The target is the bacterial S23 ribosomal protein.

Target sequence: MSNFRNLLIWQKAMALVTRIYTATGSFPKEEMFGLTSQIRRCGVSIPSNIAEGYGRSANAEMIRFLNIATGSLFELQTQLEIAYNVSYISEEIFNNLIQDTRELEIMLVSFTNKIKQRN

Starting nanobody, numbered sequentially along the chain: EVQLLESGGGLVQPGGSLRLSCAASGRPISSLYMAWFRQAPGKERELVSEISRGGSTDYADSVKGRFTISRDNSKNTLYLQMNSLKPEDTAVYYCNAVYVGEKGNKEYWGQGTLVTVSS

A model of the two together, with the target as the first chain:
């Protein structure tokens, strides 16, 4: 019924969310409703909006939600860099997470461009 | 609950300019993914431009270089500056907002404002 689960971009986004929750699990308690919450919310937004867009019948609406997912991914990249700059995550964890986000970014942009060219 | 009210449409000659406004209420515009759509008679609704919560913008190829999306957070208003207008830009223009919340997305539409480009 819902075939968005077969999309590689959705599967990679879901795996990224799991890694985000693991990485933010050791953040200071005072960040629970600050940076921790913001990073997790942006992470969850990515696969959620991929699924929402895929469920739309009109290409314009599909593109709309794929672009929201991409925007959330850019916000996540920024928040991860902030977390690194304030020493909440190690350089190794930061580099691995950022690489995951960039792989997803390339796939998202490519998928969105294919939808734009369906005319 | 978010409400959107468009204004600024009208009749303009080819080559002219118009500025559309979308006054938002109910939530800060900075917390929303905002967009302009348009629909010409007998055609599918198309995405014209969008702006992420972080301010990143995107444009349909047909309007790049001519249209500029912007927002004023202090007035809670989204704008579309339309320059070098062509008869092909004739359409009803709709403001769109998406709130990405814990219980899923909520999508909001304005009633539209008519832009006619004609000699």
């Amino acid at each position: 019924m819902s075939n968005f689960r077969n999309l590689l971009i959705w599967q990679k986004a879901m795996a990224l969310v799991t890694r985000i929750y693991t990485a933010t699990g050791s953040f200071p308690k005072e960040e629970m409703f600050g940076l921790t919450s913001q990073i997790r919310r942006c992470g969850v937004s990515i696969p959620s909006n991929i699924a929402e867009g895929y469920g739309r019948s009109a290409n314009a609406e599909m593109i709309r939600f794929l672009n929201i997912a991409t925007g959330s991914l850019f916000e996540l990249q920024t928040q991860l860099e902030i977390a690194y700059n304030v020493s909440y995550i190690s350089e190794e964890i930061f580099n691995n997470l950022i690489q995951d986000t960039r792989e997803l970014e390339i796939m998202l942009v490519s998928f969105t461009n294919k939808i734009k060219q369906r005319n | 609950e978010v409400q959107l009210l468009e204004s600024g449409g009208g009749l303009v000659q080819p080559g002219g300019s118009l500025r559309l406004s979308c006054a938002a209420s109910g939530r800060p515009i900075s917390s929303l993914y905002m967009a302009w759509f348009r629909q010409a008679p007998g055609k599918e609704r198309e995405l014209v431009s969008e702006i992420s919560r972080g301010g990143s913008t995107d444009y349909a190829d047909s309007v790049k270089g001519r249209f500029t999306i912007s927002r004023d957070n202090s007035k809670n208003t989204l704008y579309l500056q339309m320059n070098s207008l062509k008869p092909e830009d004739t359409a009803v223009y709709y403001c769109n907002a998406v709130y990405v919340g814990e219980k899923g997305n909520k999508e909001y539409w304005g009633q539209g404002t008519l832009v006619t480009v004609s000699s």

Nothing here is measured: all structures and outcomes are computed predictions.

If D58E is engineered into this binder, the target is predicted to find it an essentially unchanged partner. Asp58 in the binder's CDR2 forms a salt bridge with target Lys116, while the longer Glu makes no lasting contact. That bridge seems dispensable here, and the starting sequence remains the working design.

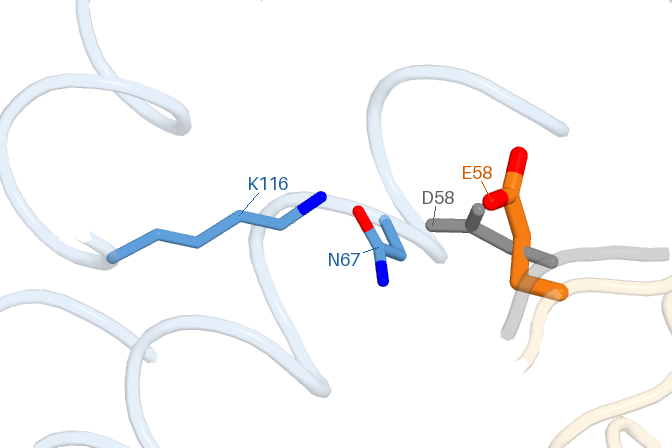
D58E near target Asn67 and Lys116, with the old side chain gray, the new one orange and target residues blue. Here and below, any dashes link polar atoms that lie close in one sampled model; the description keeps to bonds found in a majority of the models.

Following Y33N, M34E, A35L and E107Y, the binder is predicted to bind more weakly. In CDR1, Tyr33 lies against target Ile68 and hydrogen-bonds to Ser72 and, through backbone, Arg64. Binder Ala35 rests on that arginine and Met34 grazes it, while CDR3's Glu107 pairs with target Arg56. The variant has no reliable pose, so the cause is unresolved, and it is dropped.

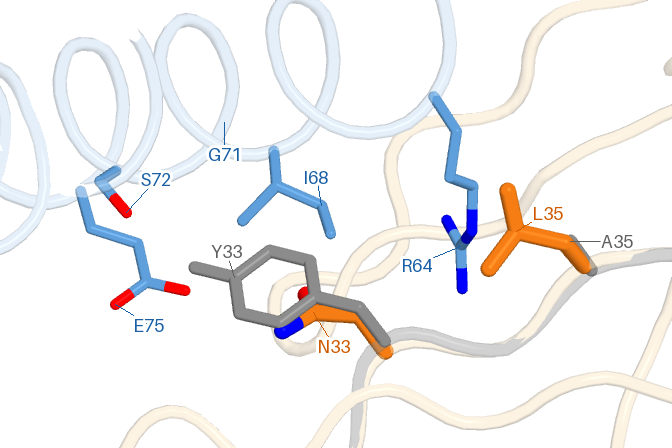
Y33N and A35L laid onto the earlier pose, near target Arg64, Ile68 and Ser72.

Note: Y33I with N105I is expected to weaken the complex. Asn105 in CDR3 hydrogen-bonds to target Asn49 and Glu52 and touches Phe65. Isoleucine cannot make the side-chain hydrogen bonds of either original residue, which may be why the variant fails to dock convincingly. Neither edit is kept.

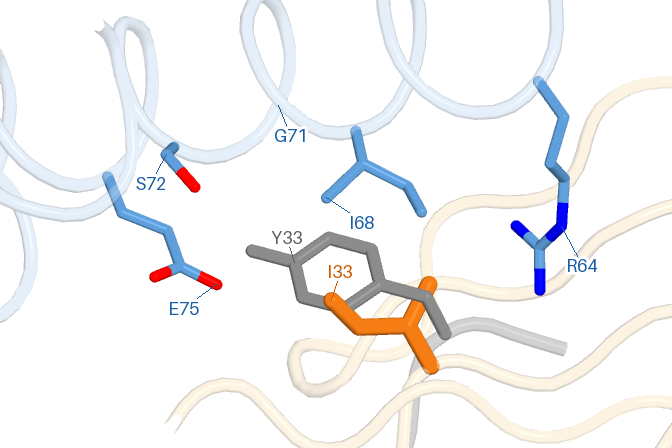
Y33I near target Arg64, Ile68 and Ser72.

With N96L and N105Y engineered in, the target is predicted to find the binder a looser partner. Leucine removes the polar group through which CDR3's Asn96 bonds to target Arg64, and tyrosine brings a large ring to Asn105's polar site. Either could explain the uncertain placement, and both are discarded.

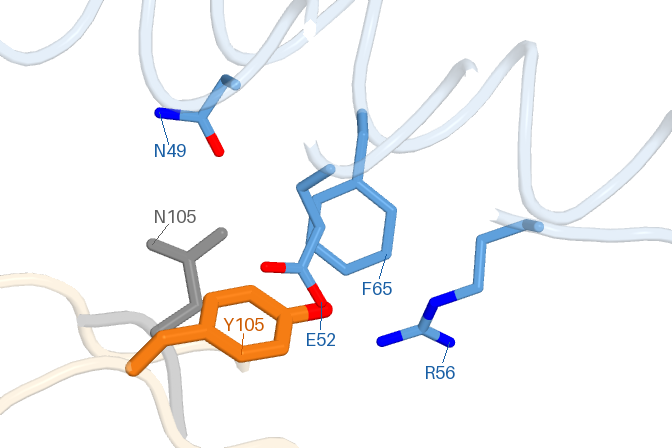
N105Y laid onto the earlier pose, near target Asn49, Glu52 and Phe65.

Following R53N and N105E, modelled binding is weaker. The first edit removes the charge behind CDR2's salt bridge to target Glu75, and the second puts an acid near target Glu52. Both look electrostatically unfavorable, but no dependable pose emerges to check this. The working design stands.

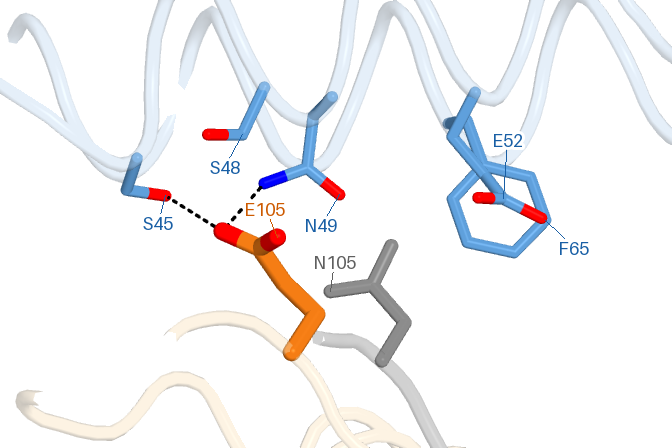
N105E near target Asn49, Glu52 and Phe65.

Note: A35W is expected to weaken the complex. The binder's small Ala35 sits against target Arg64, and with tryptophan there the binder finds no trustworthy pose. The ring probably crowds the space that the arginine occupies, so alanine stays.

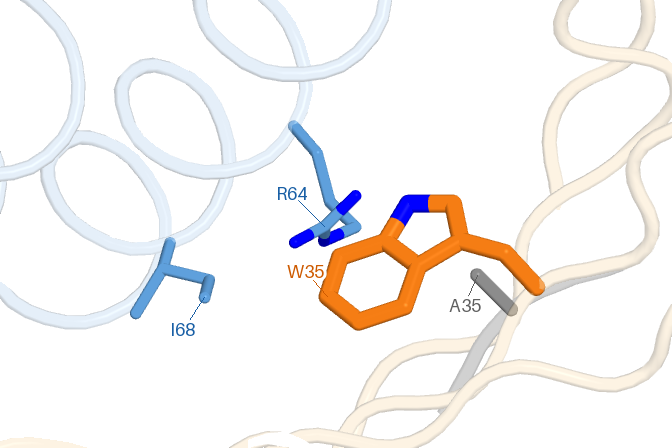
A35W near target Arg64 and Ile68.

If V98I is engineered in, the target is predicted to find the binder a tighter partner. Val98 in CDR3 lies against target Phe65 and Ile68. Isoleucine keeps both and also reaches Arg64, suggesting that one extra carbon fills this largely nonpolar patch better.

The surroundings shift too. Binder Glu50 settles against target Arg64, and framework residues Phe37 and Leu47 meet target Glu61 and Ala60, respectively. Binder Ala35 and Phe37 draw back from Arg64, and Tyr33 loses its bond to target Ser72. V98I enters the working design.

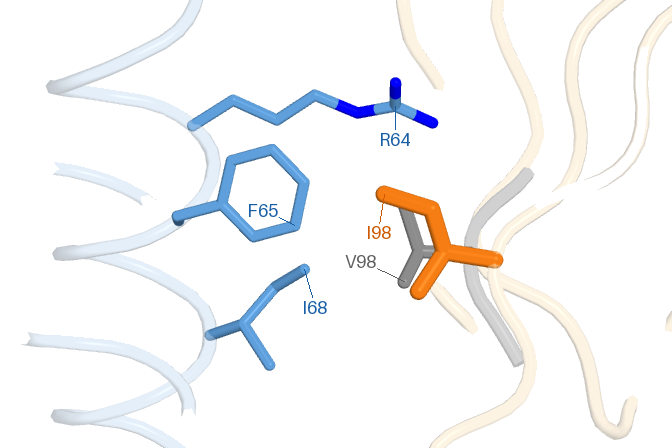
V98I near target Arg64, Phe65 and Ile68.

Following E50D, the binder is predicted to bind about as strongly as before. The shorter CDR2 acid keeps the salt bridge to target Arg64 and trades close packing there for contact and a hydrogen bond with Asn67. Binder Tyr33 gains a bond to target Glu75, Ala35 returns to target Arg64, and Phe37 moves there from Glu61. These exchanges apparently balance, and Glu50 stays.

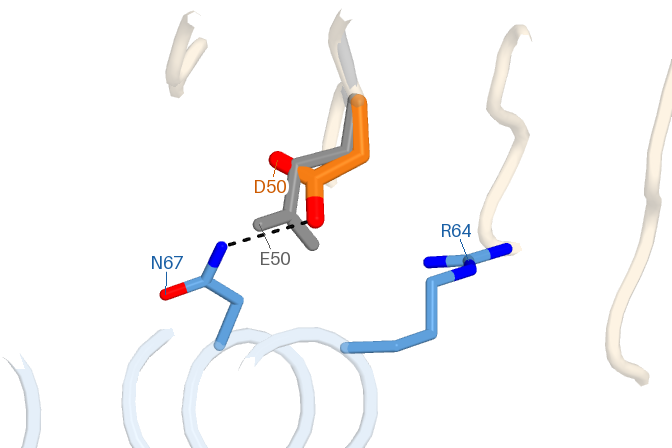
E50D near target Arg64 and Asn67, with the old binder laid onto the new pose.

Note: A35L with V100F is expected to leave the complex about as strong as it was. The pose, however, changes. CDR3's Val100 only brushes target Arg41, Ser45, Asn49 and Ile68, whereas Phe100 lies against target Gln99, Arg102, Glu103 and Ile106, with a backbone hydrogen bond to Gln99. Binder Leu35 has no stable contact, so this says little about room for leucine at the original site. The variant is set aside.

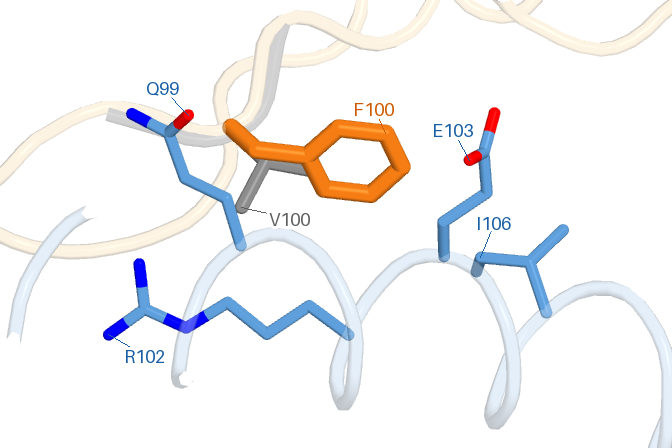
V100F near target Gln99, Arg102, Glu103 and Ile106, with the old binder laid onto the new pose.

If D58E is engineered in alongside Ile98, the target is predicted to find the binder much the same partner. In this background neither Asp58 nor Glu58 holds on to the target, which fits the lack of effect. The edit is not kept.

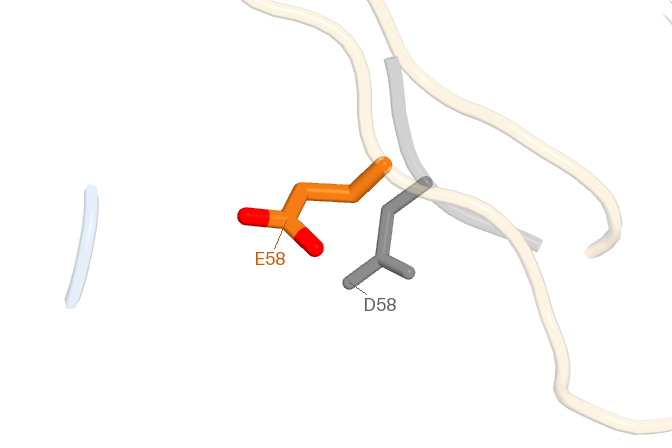
D58E, with no target residue close enough to draw.

Following G54A, predicted binding is about as strong as before. The added methyl group in CDR2 seems tolerated, but neither glycine nor alanine makes a persistent target contact. The working design is unchanged.

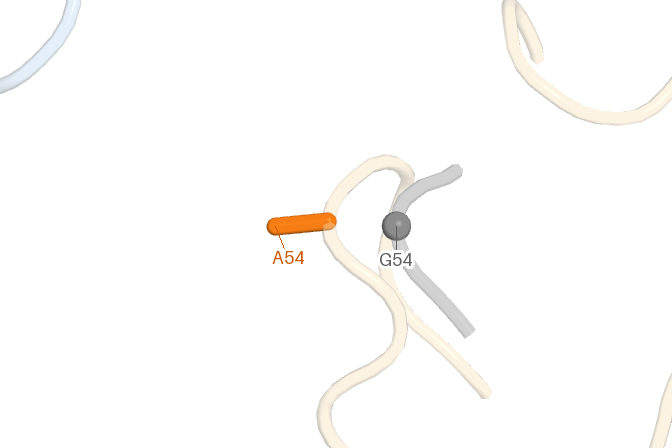
G54A, with no target residue close enough to draw.

Note: combining S31T, G54A, E102D and K106P is expected to weaken the complex greatly. Of the replaced residues, only CDR3's Glu102 has a steady contact, against target Arg41. Aspartate may fall short of it, or proline may distort CDR3, but the variant has no credible pose and the contacts cannot settle the cause. It is dropped.

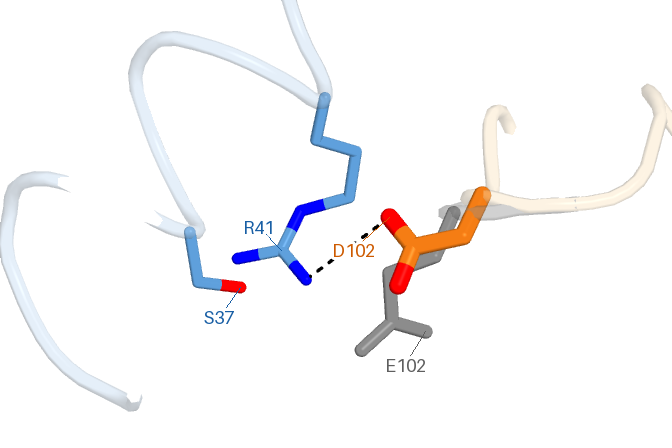
E102D near target Ser37 and Arg41.

With Y33S, A35I, E50D and I98F engineered in, the target is predicted to find the binder a far looser partner. All of these positions border target Arg64, and the variant cannot be placed with confidence. E50D is neutral alone, so suspicion falls on added bulk at binder positions 35 and 98, or on serine covering target Ile68 poorly. None is carried forward.

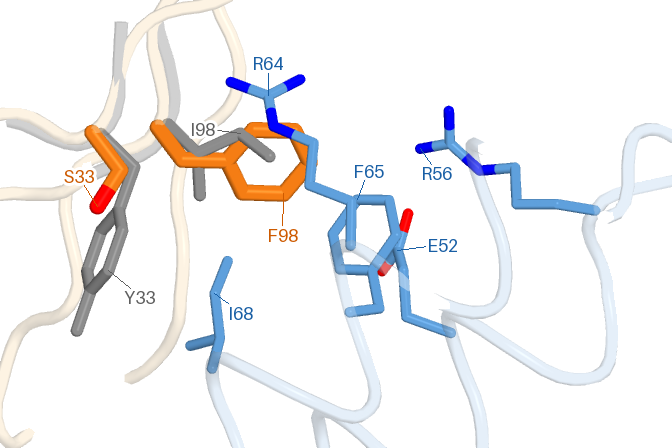
I98F and Y33S laid onto the earlier pose, near target Arg64, Phe65 and Ile68.

Following P28A, Y33D, G54A and D58E, the binder is predicted to bind more strongly. Asp33 preserves tyrosine's backbone hydrogen bond to target Arg64 and its contact with Ile68, so the ring is not essential. Binder Glu58 now forms a salt bridge with target Lys116, while Ala28 in CDR1 and Ala54 make no regular contact.

Elsewhere, binder Arg53 gains a hydrogen bond to target Ser72, and Val100 a backbone bond to target Arg41. Binder Glu107 is no longer close to the like-charged target Glu52, though Glu50 loses its salt bridge to target Arg64. Since G54A and D58E are each neutral alone, the gain may come from the CDR1 edits or from the combination. All four join the working design.

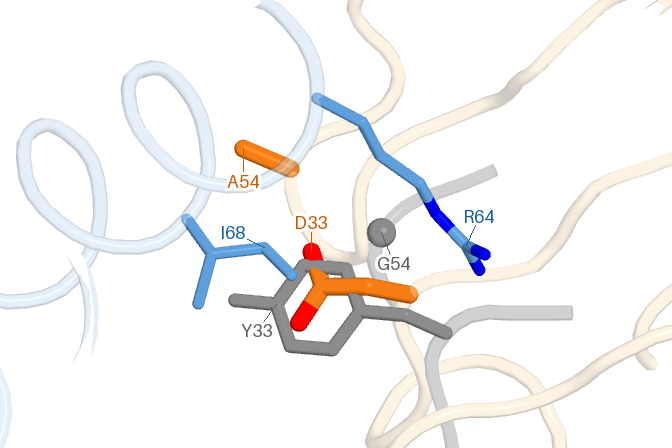
Y33D and G54A, with target Arg64 and Ile68.

Note: E50D with E58D is expected to strengthen the complex greatly. Asp50 lies against target Arg64 as glutamate does. The restored Asp58 keeps the salt bridge to target Lys116 and adds a hydrogen bond to Asn67, and binder Ala54 now meets target Phe74. Shorter acids may let CDR2 sit more snugly against the helical surface. Swapping these acids singly makes little difference in earlier backgrounds, so the benefit seems to depend on context. Both edits are kept.

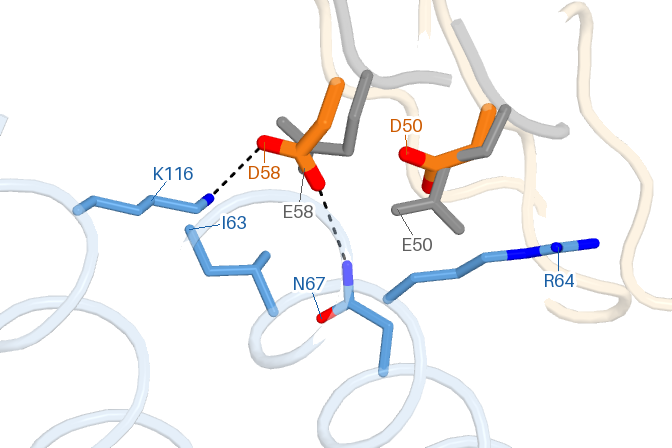
E58D and E50D near target Arg64, Asn67 and Lys116.

If D33L, M34W, N96W and E102F are engineered in, the target is predicted to find the binder a much looser partner. Binder Asp33 and Asn96 bond to target Arg64, which Met34 skims, while Glu102 bonds to target Ser37 and lies against Arg41. The variant has no well-defined pose, plausibly because large hydrophobic groups crowd these arginines and remove polar partners. It is discarded.

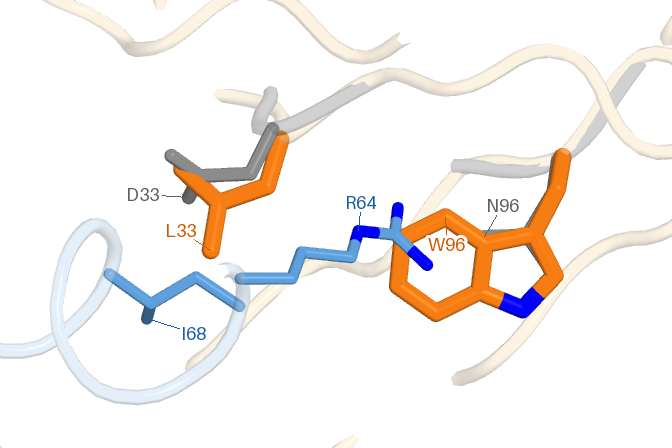
D33L and N96W laid onto the earlier pose, near target Arg64 and Ile68.

The best design carries P28A, Y33D, E50D, G54A and V98I, with position 58 back at aspartate. It has a confidently modelled interface and is predicted to bind far better than the start.

Final sequence: EVQLLESGGGLVQPGGSLRLSCAASGRAISSLDMAWFRQAPGKERELVSDISRAGSTDYADSVKGRFTISRDNSKNTLYLQMNSLKPEDTAVYYCNAIYVGEKGNKEYWGQGTLVTVSS

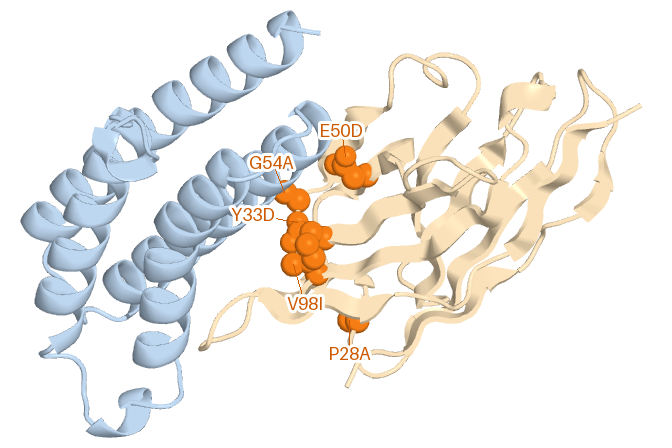
The final complex, with the target pale blue, the binder pale orange and side chains that differ from the start as orange spheres.

The predictions favor a binder that surrounds target Arg64 with compact residues: Asp33 making a backbone bond, Asp50 packing alongside and Asn96 supplying a hydrogen bond. Position 98 favors a medium-sized aliphatic side chain over target Phe65 and Ile68, and isoleucine there is the only edit with a predicted gain on its own.

In CDR2, the favored arrangement pairs a positive Arg53 with target Ser72 and Glu75, a small Ala54 with target Phe74, and a short acid at 58 with target Asn67 and Lys116. In CDR3, it keeps Glu102 by target Ser37 and Arg41, the Val100 backbone bond to that arginine, and Asn105 by target Asn49.

The predictions argue against bulk near target Arg64, most directly tryptophan at binder position 35. They also discourage replacing binder Arg53, Asn96, Glu102 or Asn105, although those residues are only ever changed together with others.